User: A glutamate on one of the target's helices sits among nonpolar side chains, facing a nanobody. The target is a bacterial HTH hxlR-type domain-containing protein.

Target sequence: MLDLIGGKWAILILCCLQQGPVRTGSLMRQIGGISQKMLTQTLRDLEQNGFVERISYPEVPPRVEYRLTELGQSLSALARTLEQWVVAHYETILAHRDQRQDEARIALSQ

Starting nanobody: QVQLQESGGGLVQPGGSLRLSCAASGTGSGGFLLGWYRQAPGKERELVASISFSGITKYAESVEGRFTISRDNVKNTLYLQMNSLKPEDTAMYYCRDRIENSWGQGTQVTVSS

The two are predicted to dock like this:
Amino acid sequence: MLDLIGGKWAILILCCLQQGPVRTGSLMRQIGGISQKMLTQTLRDLEQNGFVERISYPEVPPRVEYRLTELGQSLSALARTLEQWVVAHYETILAHRDQRQDEARIALSQ
Amino acid sequence: QVQLQESGGGLVQPGGSLRLSCAASGTGSGGFLLGWYRQAPGKERELVASISFSGITKYAESVEGRFTISRDNVKNTLYLQMNSLKPEDTAMYYCRDRIENSWGQGTQVTVSS
Repeated sequence: MLDLIGGKWAILILCCLQQGPVRTGSLMRQIGGISQKMLTQTLRDLEQNGFVERISYPEVPPRVEYRLTELGQSLSALARTLEQWVVAHYETILAHRDQRQDEARIALSQ
Repeated sequence: QVQLQESGGGLVQPGGSLRLSCAASGTGSGGFLLGWYRQAPGKERELVASISFSGITKYAESVEGRFTISRDNVKNTLYLQMNSLKPEDTAMYYCRDRIENSWGQGTQVTVSS
């Protein structure tokens, strides 16, 4: 299952596509820190698994966009839910990390 | 390696407004969850507001209704609009990328009469 969605970059791409088709260059700009190689590979994987489809428009210059399939829309709804969960629980997660780091520092100093 | 740079701080009177900016650059996690934190002298850093990649926000109770966090993913920039500023908002303000655990150098906001 998780291998089918391709990791964190796939989740961000699915989020970008929720509102409709997006050009490859726009995806690259919206997802800060993604390389062109990683973007291209992740889009290939998503397309192979049936989550996105590539659309080529006969313009000058030619325009290529990606959009969610019906299956991709279903998956992107789950990605949105995960995003909401992370926003709601971020402070609690950090508090647990800080407590464990403090305990480790105290143990090492003794 | 995400690099973060804050700007827009300054001296302002109570009731005034400021808009902070945080420019992000470098490679990293794509900025899935970004936030503004502040630290007043002698206090711990506290979360002011956070925003997800798609724009889901959360605010500290002390600033809700007065501050607005936003982001422009194309410009790779995080914003904090601060209205109705109070003396207790005086602090060094930092932006943070949670996944990279990266912080900026901070920008000073001073609210005094």

How does the nanobody meet that glutamate?

Advisor: The glutamate is target Glu83, and the binder's CDR1 and CDR2 loops both reach it, while CDR3 lies farther along the helix, by target Tyr90 and Leu94. Numbering runs sequentially along each chain and follows no antibody scheme. Every structure and binding effect here is computed rather than measured.

User: Binder Ser52, in CDR2, rests against target Glu83 and hydrogen-bonds to it. Is the S52Y mutant expected to bind the target worse?

Advisor: Yes, far worse. No reliable binding pose emerges, so its contacts cannot be described. Serine probably suits a tight space where a tyrosine ring has no room. The starting design remains the current lead.

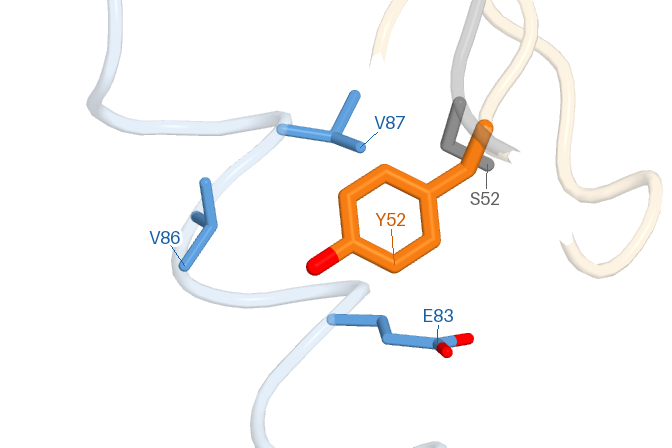
S52Y with target Glu83, Val86 and Val87; close-ups show the old side chain in gray, the new one in orange and target residues in blue. Only one of the repeated predictions is pictured each time, with dashes for its possible hydrogen bonds; some don't hold up in repeat predictions, and the text doesn't count them.

User: Binder Phe53, in CDR2, nestles among target Leu12, Cys15, Cys16, Gln30 and Ile31, and its backbone hydrogen-bonds to Glu83. Tell me whether F53Y affects predicted binding.

Advisor: It seems to: binding weakens. Tyrosine forms hydrogen bonds to the backbone of target Gln30 and Ile31, but loses the Cys15 contact and the bond to Glu83. The added hydroxyl may unseat the ring from this largely nonpolar pocket.

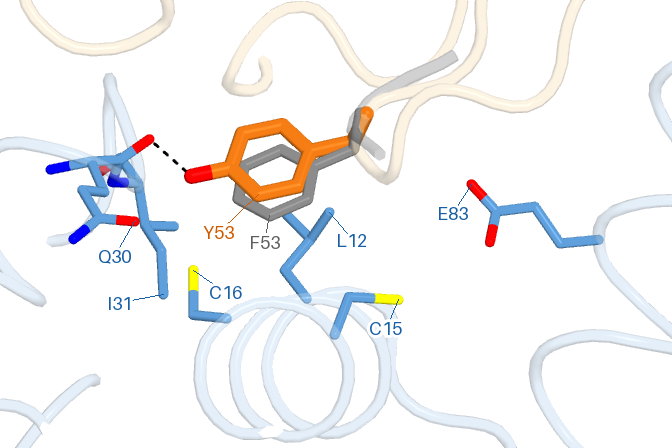
F53Y with target Leu12, Cys15, Cys16, Gln30, Ile31 and Glu83.

User: Binder Gly28, in CDR1, only grazes target Lys8, Trp9 and Gly33. Does G28S impair binding in the model?

Advisor: No, it improves predicted binding. The serine's backbone hydrogen-bonds to target Lys8. Elsewhere, binder Tyr37 gains packing and a hydrogen bond with target Glu91, binder Lys58 loses its salt bridge to that glutamate, and binder Ser54 meets target Cys15. Replacing a flexible glycine may steady the loop. This mutant becomes the current lead.

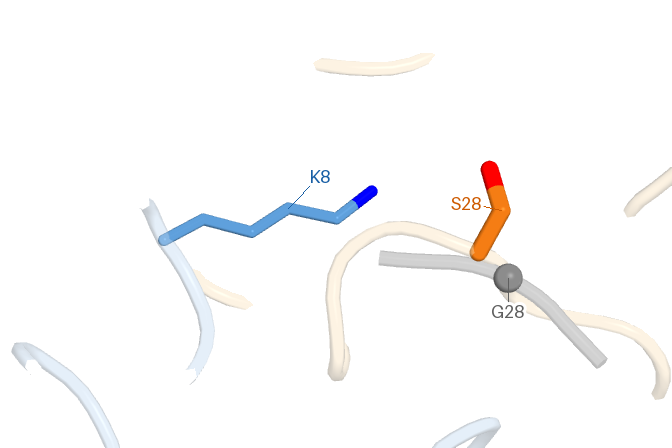
G28S with target Lys8.

User: In the current lead, binder Ile56 of CDR2 lies across target Arg80, Glu83, Gln84 and Val87. Is adding I56V predicted to make binding worse?

Advisor: No, it comes out about equal. The shorter valine keeps only Gln84 and Val87, which suggests that the other two contacts contribute little. The lead keeps isoleucine.

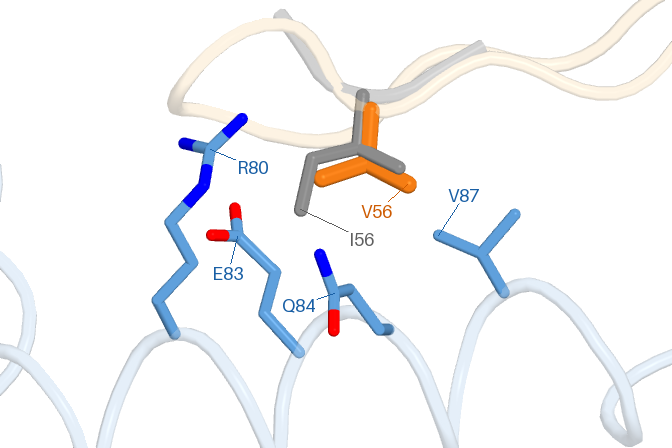
I56V with target Arg80, Glu83, Gln84 and Val87.

User: Binder Ser54, in CDR2, touches target Cys15 and hydrogen-bonds to Glu83 through both backbone and side chain. Tell me whether S54I changes modelled binding.

Advisor: It seems to: binding weakens sharply. Isoleucine presses against target Cys15, Arg80 and Glu83 and keeps the backbone bond, but has no hydroxyl to offer. Binder Tyr37 also loses target Glu91, and binder Ile56 loses target Arg80. Replacing a carboxylate's polar partner with hydrocarbon is the likely cost.

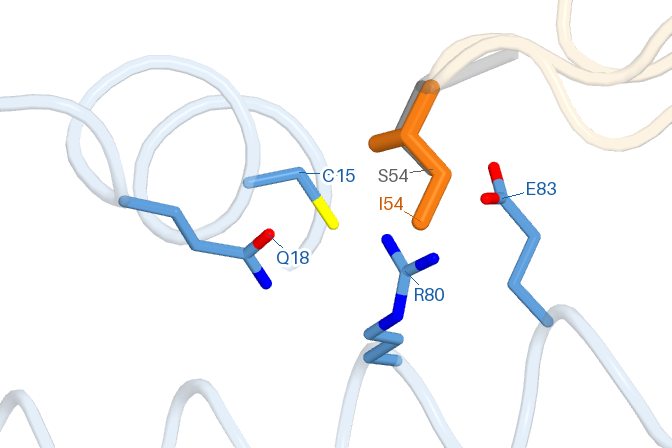
S54I with target Cys15, Gln18, Arg80 and Glu83.

User: Binder Asn101, in CDR3, has no lasting contact with the target. Does N101T impair computed binding?

Advisor: No; it is left intact. Threonine makes no lasting contact either, so the target probably has little to distinguish them by. The current lead is unchanged.

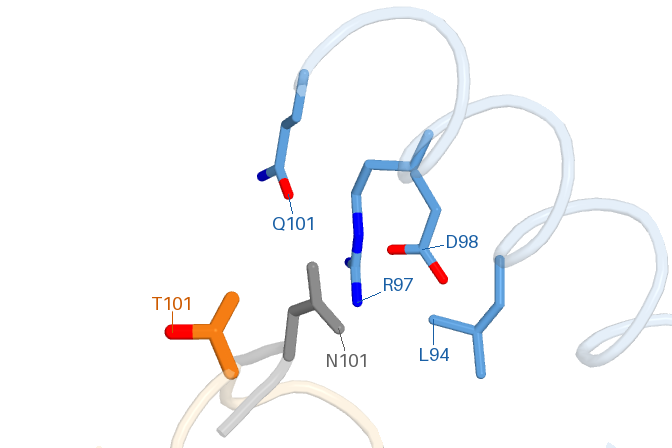
N101T with target Leu94, Arg97, Asp98 and Gln101.

User: Binder Phe32, in CDR1, sits against target Leu12, Glu83 and Val86. Is the F32Y mutant likely to bind worse?

Advisor: Yes, the prediction is worse. Tyrosine keeps Leu12 and Glu83 but loses Val86. Binder Thr27 and Gly30 let go of target Gly32, and binder Phe53 loses its backbone bond to Glu83, although the backbone of binder Ile99 gains one to target Arg97. Accommodating the hydroxyl may shift the loops in this design. Phenylalanine stays.

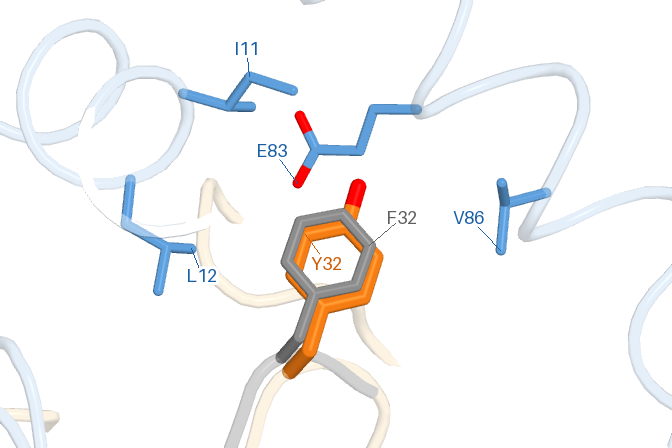
F32Y with target Ile11, Leu12, Glu83 and Val86.

User: Binder Phe53 still occupies its pocket between target Leu12, Cys15, Cys16, Gln30 and Ile31. Tell me whether F53L affects predicted binding.

Advisor: It seems to: binding weakens. Leucine reaches only Leu12, and the backbone bond to target Glu83 disappears. Being nonpolar is apparently not enough, as the pocket seems to need the breadth of a ring.

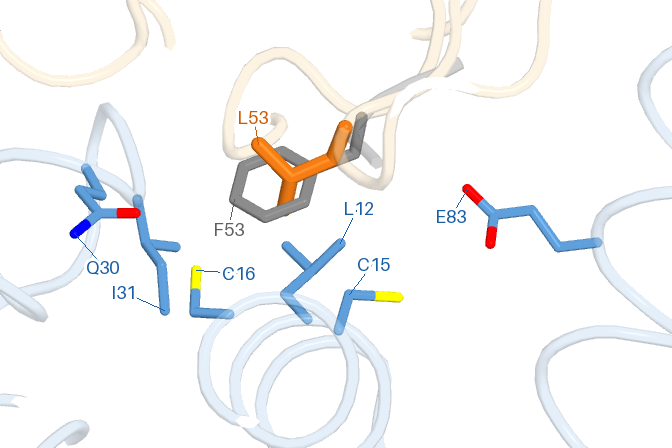
F53L with target Leu12, Cys15, Cys16, Gln30, Ile31 and Glu83.

User: Take the same pocket-filling Phe53, with Ser28 in place. Does F53Y impair modelled binding in this background?

Advisor: Yes, it is impaired. Tyrosine touches target Leu12, Cys15 and Cys16 and bonds to the Gln30 backbone, but loses Ile31 and the bond to Glu83. Binder Arg96 gains a salt bridge with target Asp98, and binder Arg98 a backbone bond to target Arg97. These polar gains apparently cannot offset a poorer fit, and the lead still carries only G28S.

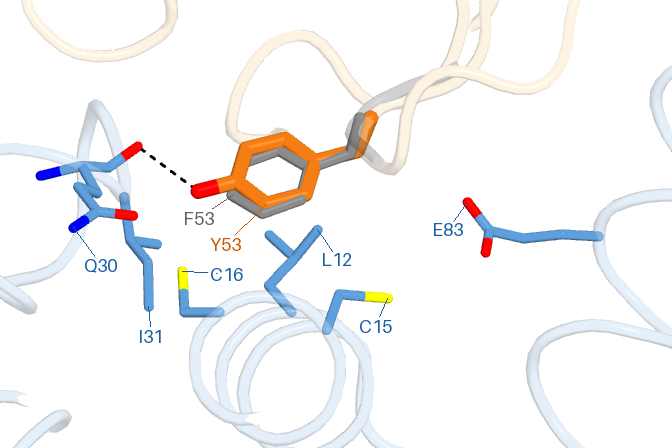
F53Y with target Leu12, Cys15, Cys16, Gln30, Ile31 and Glu83.

User: Binder Arg98, in CDR3, leans on target Tyr90 and forms a salt bridge with Glu91. Is the R98M mutant expected to bind worse?

Advisor: No, better. Methionine gives up the salt bridge and lies against both Tyr90 and Leu94. Binder Leu33 gains target Val86 and binder Lys58 gains target Val87, while binder Tyr37 loses target Glu91 and binder Ser54 loses target Cys15. A flexible, uncharged chain probably suits this hydrophobic stretch, and an exposed salt bridge is often worth little. The current lead becomes G28S+R98M.

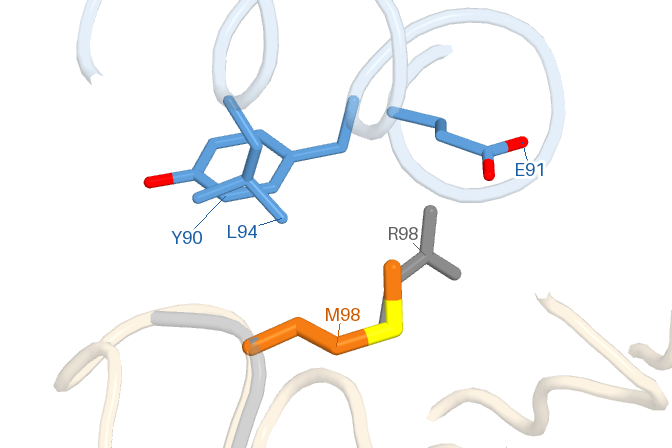
R98M with target Tyr90, Glu91 and Leu94.

User: Binder Gly30, in CDR1, shares a backbone-to-backbone hydrogen bond with target Gly32. Tell me whether G30F alters computed binding.

Advisor: It seems to: binding weakens. Phenylalanine merely brushes Gly32, and the bond is gone. Binder Thr27 loses that same glycine, and binder Ser28 loses its bond to target Lys8. The close approach of the two backbones may depend on glycine's small size or flexibility.

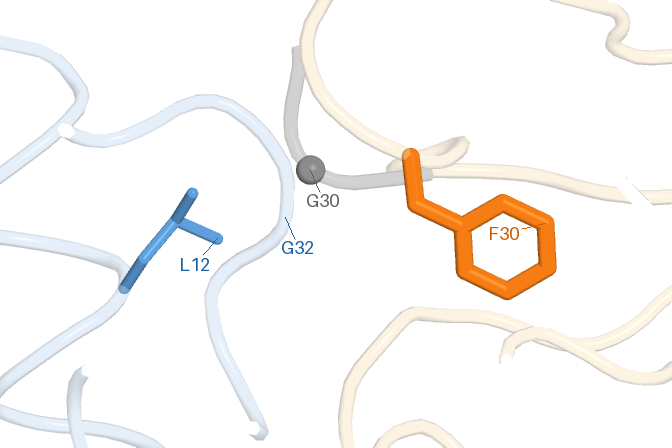
G30F with target Leu12 and Gly32.

User: Binder Thr27, in CDR1, rests on target Gly32. Does T27I impair predicted binding?

Advisor: No; binding holds about level. Isoleucine rests on the same glycine, so the threonine hydroxyl appears dispensable. The substitution is not carried forward.

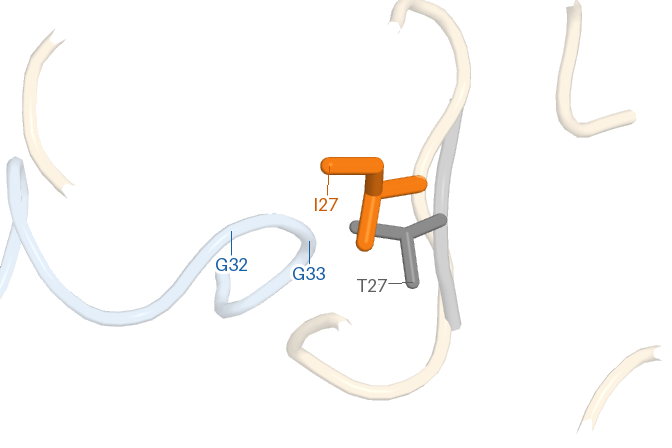
T27I with target Gly32 and Gly33.

User: Binder Ile56 still spans target Arg80, Glu83, Gln84 and Val87. Is the I56Y mutant predicted to bind worse?

Advisor: No, about equally. Tyrosine keeps the first three and loses Val87. Since both a smaller and a larger side chain are tolerated, this position probably has room to spare. Isoleucine stays.

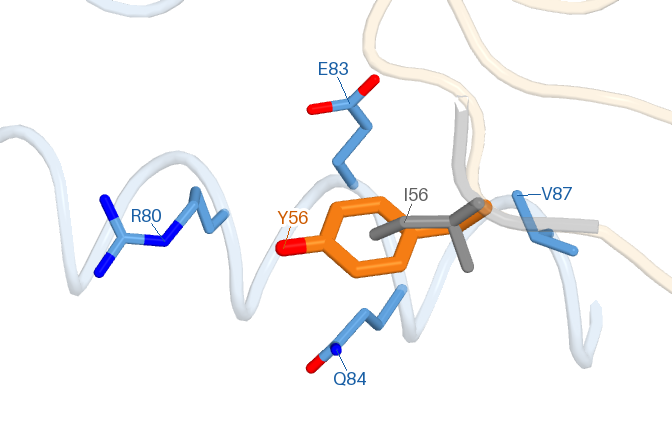
I56Y with target Arg80, Glu83, Gln84 and Val87.

User: In G28S+R98M, binder Phe53 keeps all its pocket contacts and its backbone bond to target Glu83. Tell me whether F53L affects modelled binding here.

Advisor: It seems to: binding weakens again. Leucine touches only target Leu12 and Cys16, with no bond to Glu83. Binder Leu33 also loses target Val86, and binder Arg96 loses target Leu94. An underfilled pocket remains the likely reason.

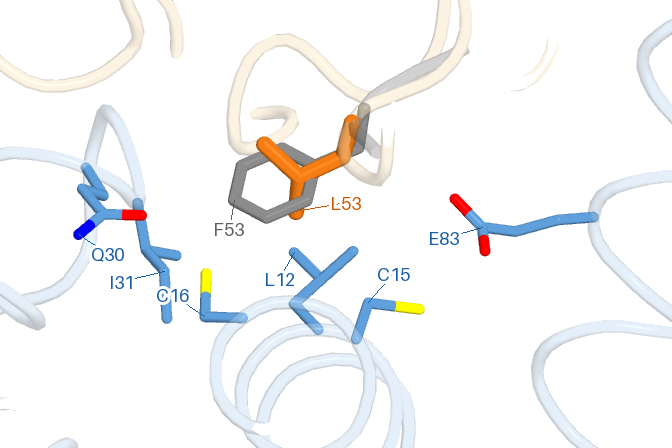
F53L with target Leu12, Cys15, Cys16, Gln30, Ile31 and Glu83.

User: Binder Phe32 still contacts target Leu12, Glu83 and Val86. Does F32Y impair predicted binding with Met98 present?

Advisor: No; this time binding is left intact. Tyrosine retains all three contacts, including Val86. Its cost seems to depend on the rest of the binder, though the contacts do not reveal why Met98 would matter. The current lead keeps phenylalanine.

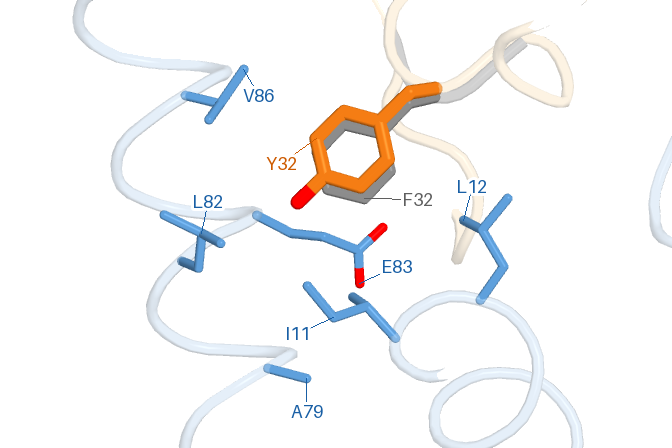
F32Y with target Ile11, Leu12, Ala79, Leu82, Glu83 and Val86.

User: Binder Ser28 hydrogen-bonds through its backbone to target Lys8. Is the S28T mutant expected to bind worse?

Advisor: No, about the same. Threonine makes the same bond, and an extra methyl group plausibly matters little to a backbone contact. Serine stays.

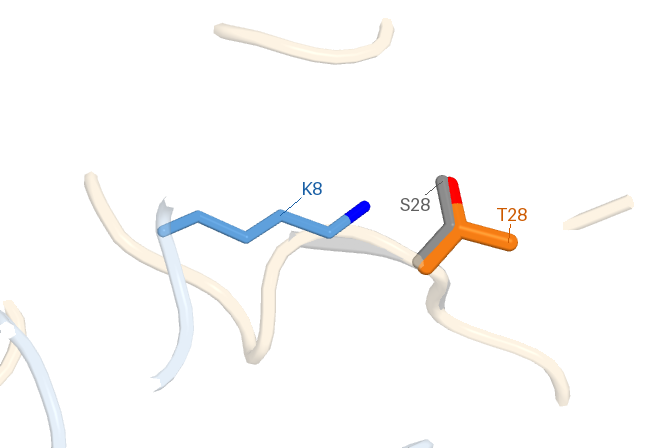
S28T with target Lys8.

User: Which design comes out best overall?

Advisor: G28S+R98M, which is predicted to bind far better than the starting nanobody and has a confidently modelled interface.

Its sequence: QVQLQESGGGLVQPGGSLRLSCAASGTSSGGFLLGWYRQAPGKERELVASISFSGITKYAESVEGRFTISRDNVKNTLYLQMNSLKPEDTAMYYCRDMIENSWGQGTQVTVSS

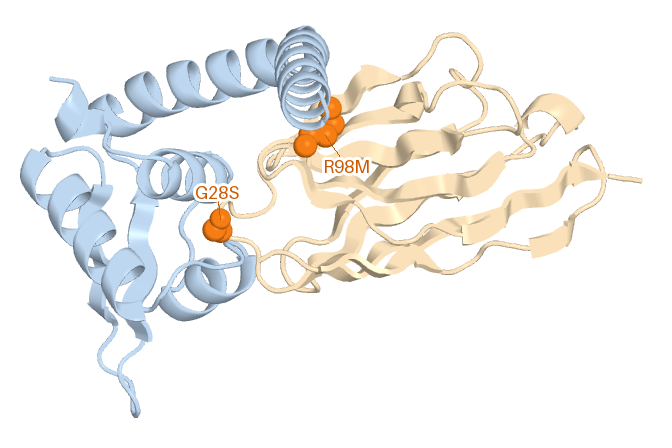
The whole final complex, with the target in pale blue, the binder in pale orange and the side chains that differ from the start as orange spheres.

User: What does this target want from a binder?

Advisor: The predictions favor small hydroxyl side chains around target Glu83, supplied by binder Ser52 and Ser54. Beside them, binder position 53 does best with phenylalanine in the pocket formed by target Leu12, Cys15, Cys16, Gln30 and Ile31. Phenylalanine is also the safer choice at binder position 32, against target Leu12 and Val86, since tyrosine is at best neutral.

In CDR1, they favor glycine at position 30 for the backbone bond to target Gly32, and serine or threonine at 28, by target Lys8. In CDR3, they prefer nonpolar methionine to arginine at 98, over target Tyr90 and Leu94. Binder positions 27, 56 and 101 tolerate the substitutions tried.

The changes predicted to cost most are tyrosine at 52 and isoleucine at 54. The models also disfavor a ring at 30, and either a hydroxyl or a smaller aliphatic chain at 53, where new hydrogen bonds do not appear to repay a poorer fit.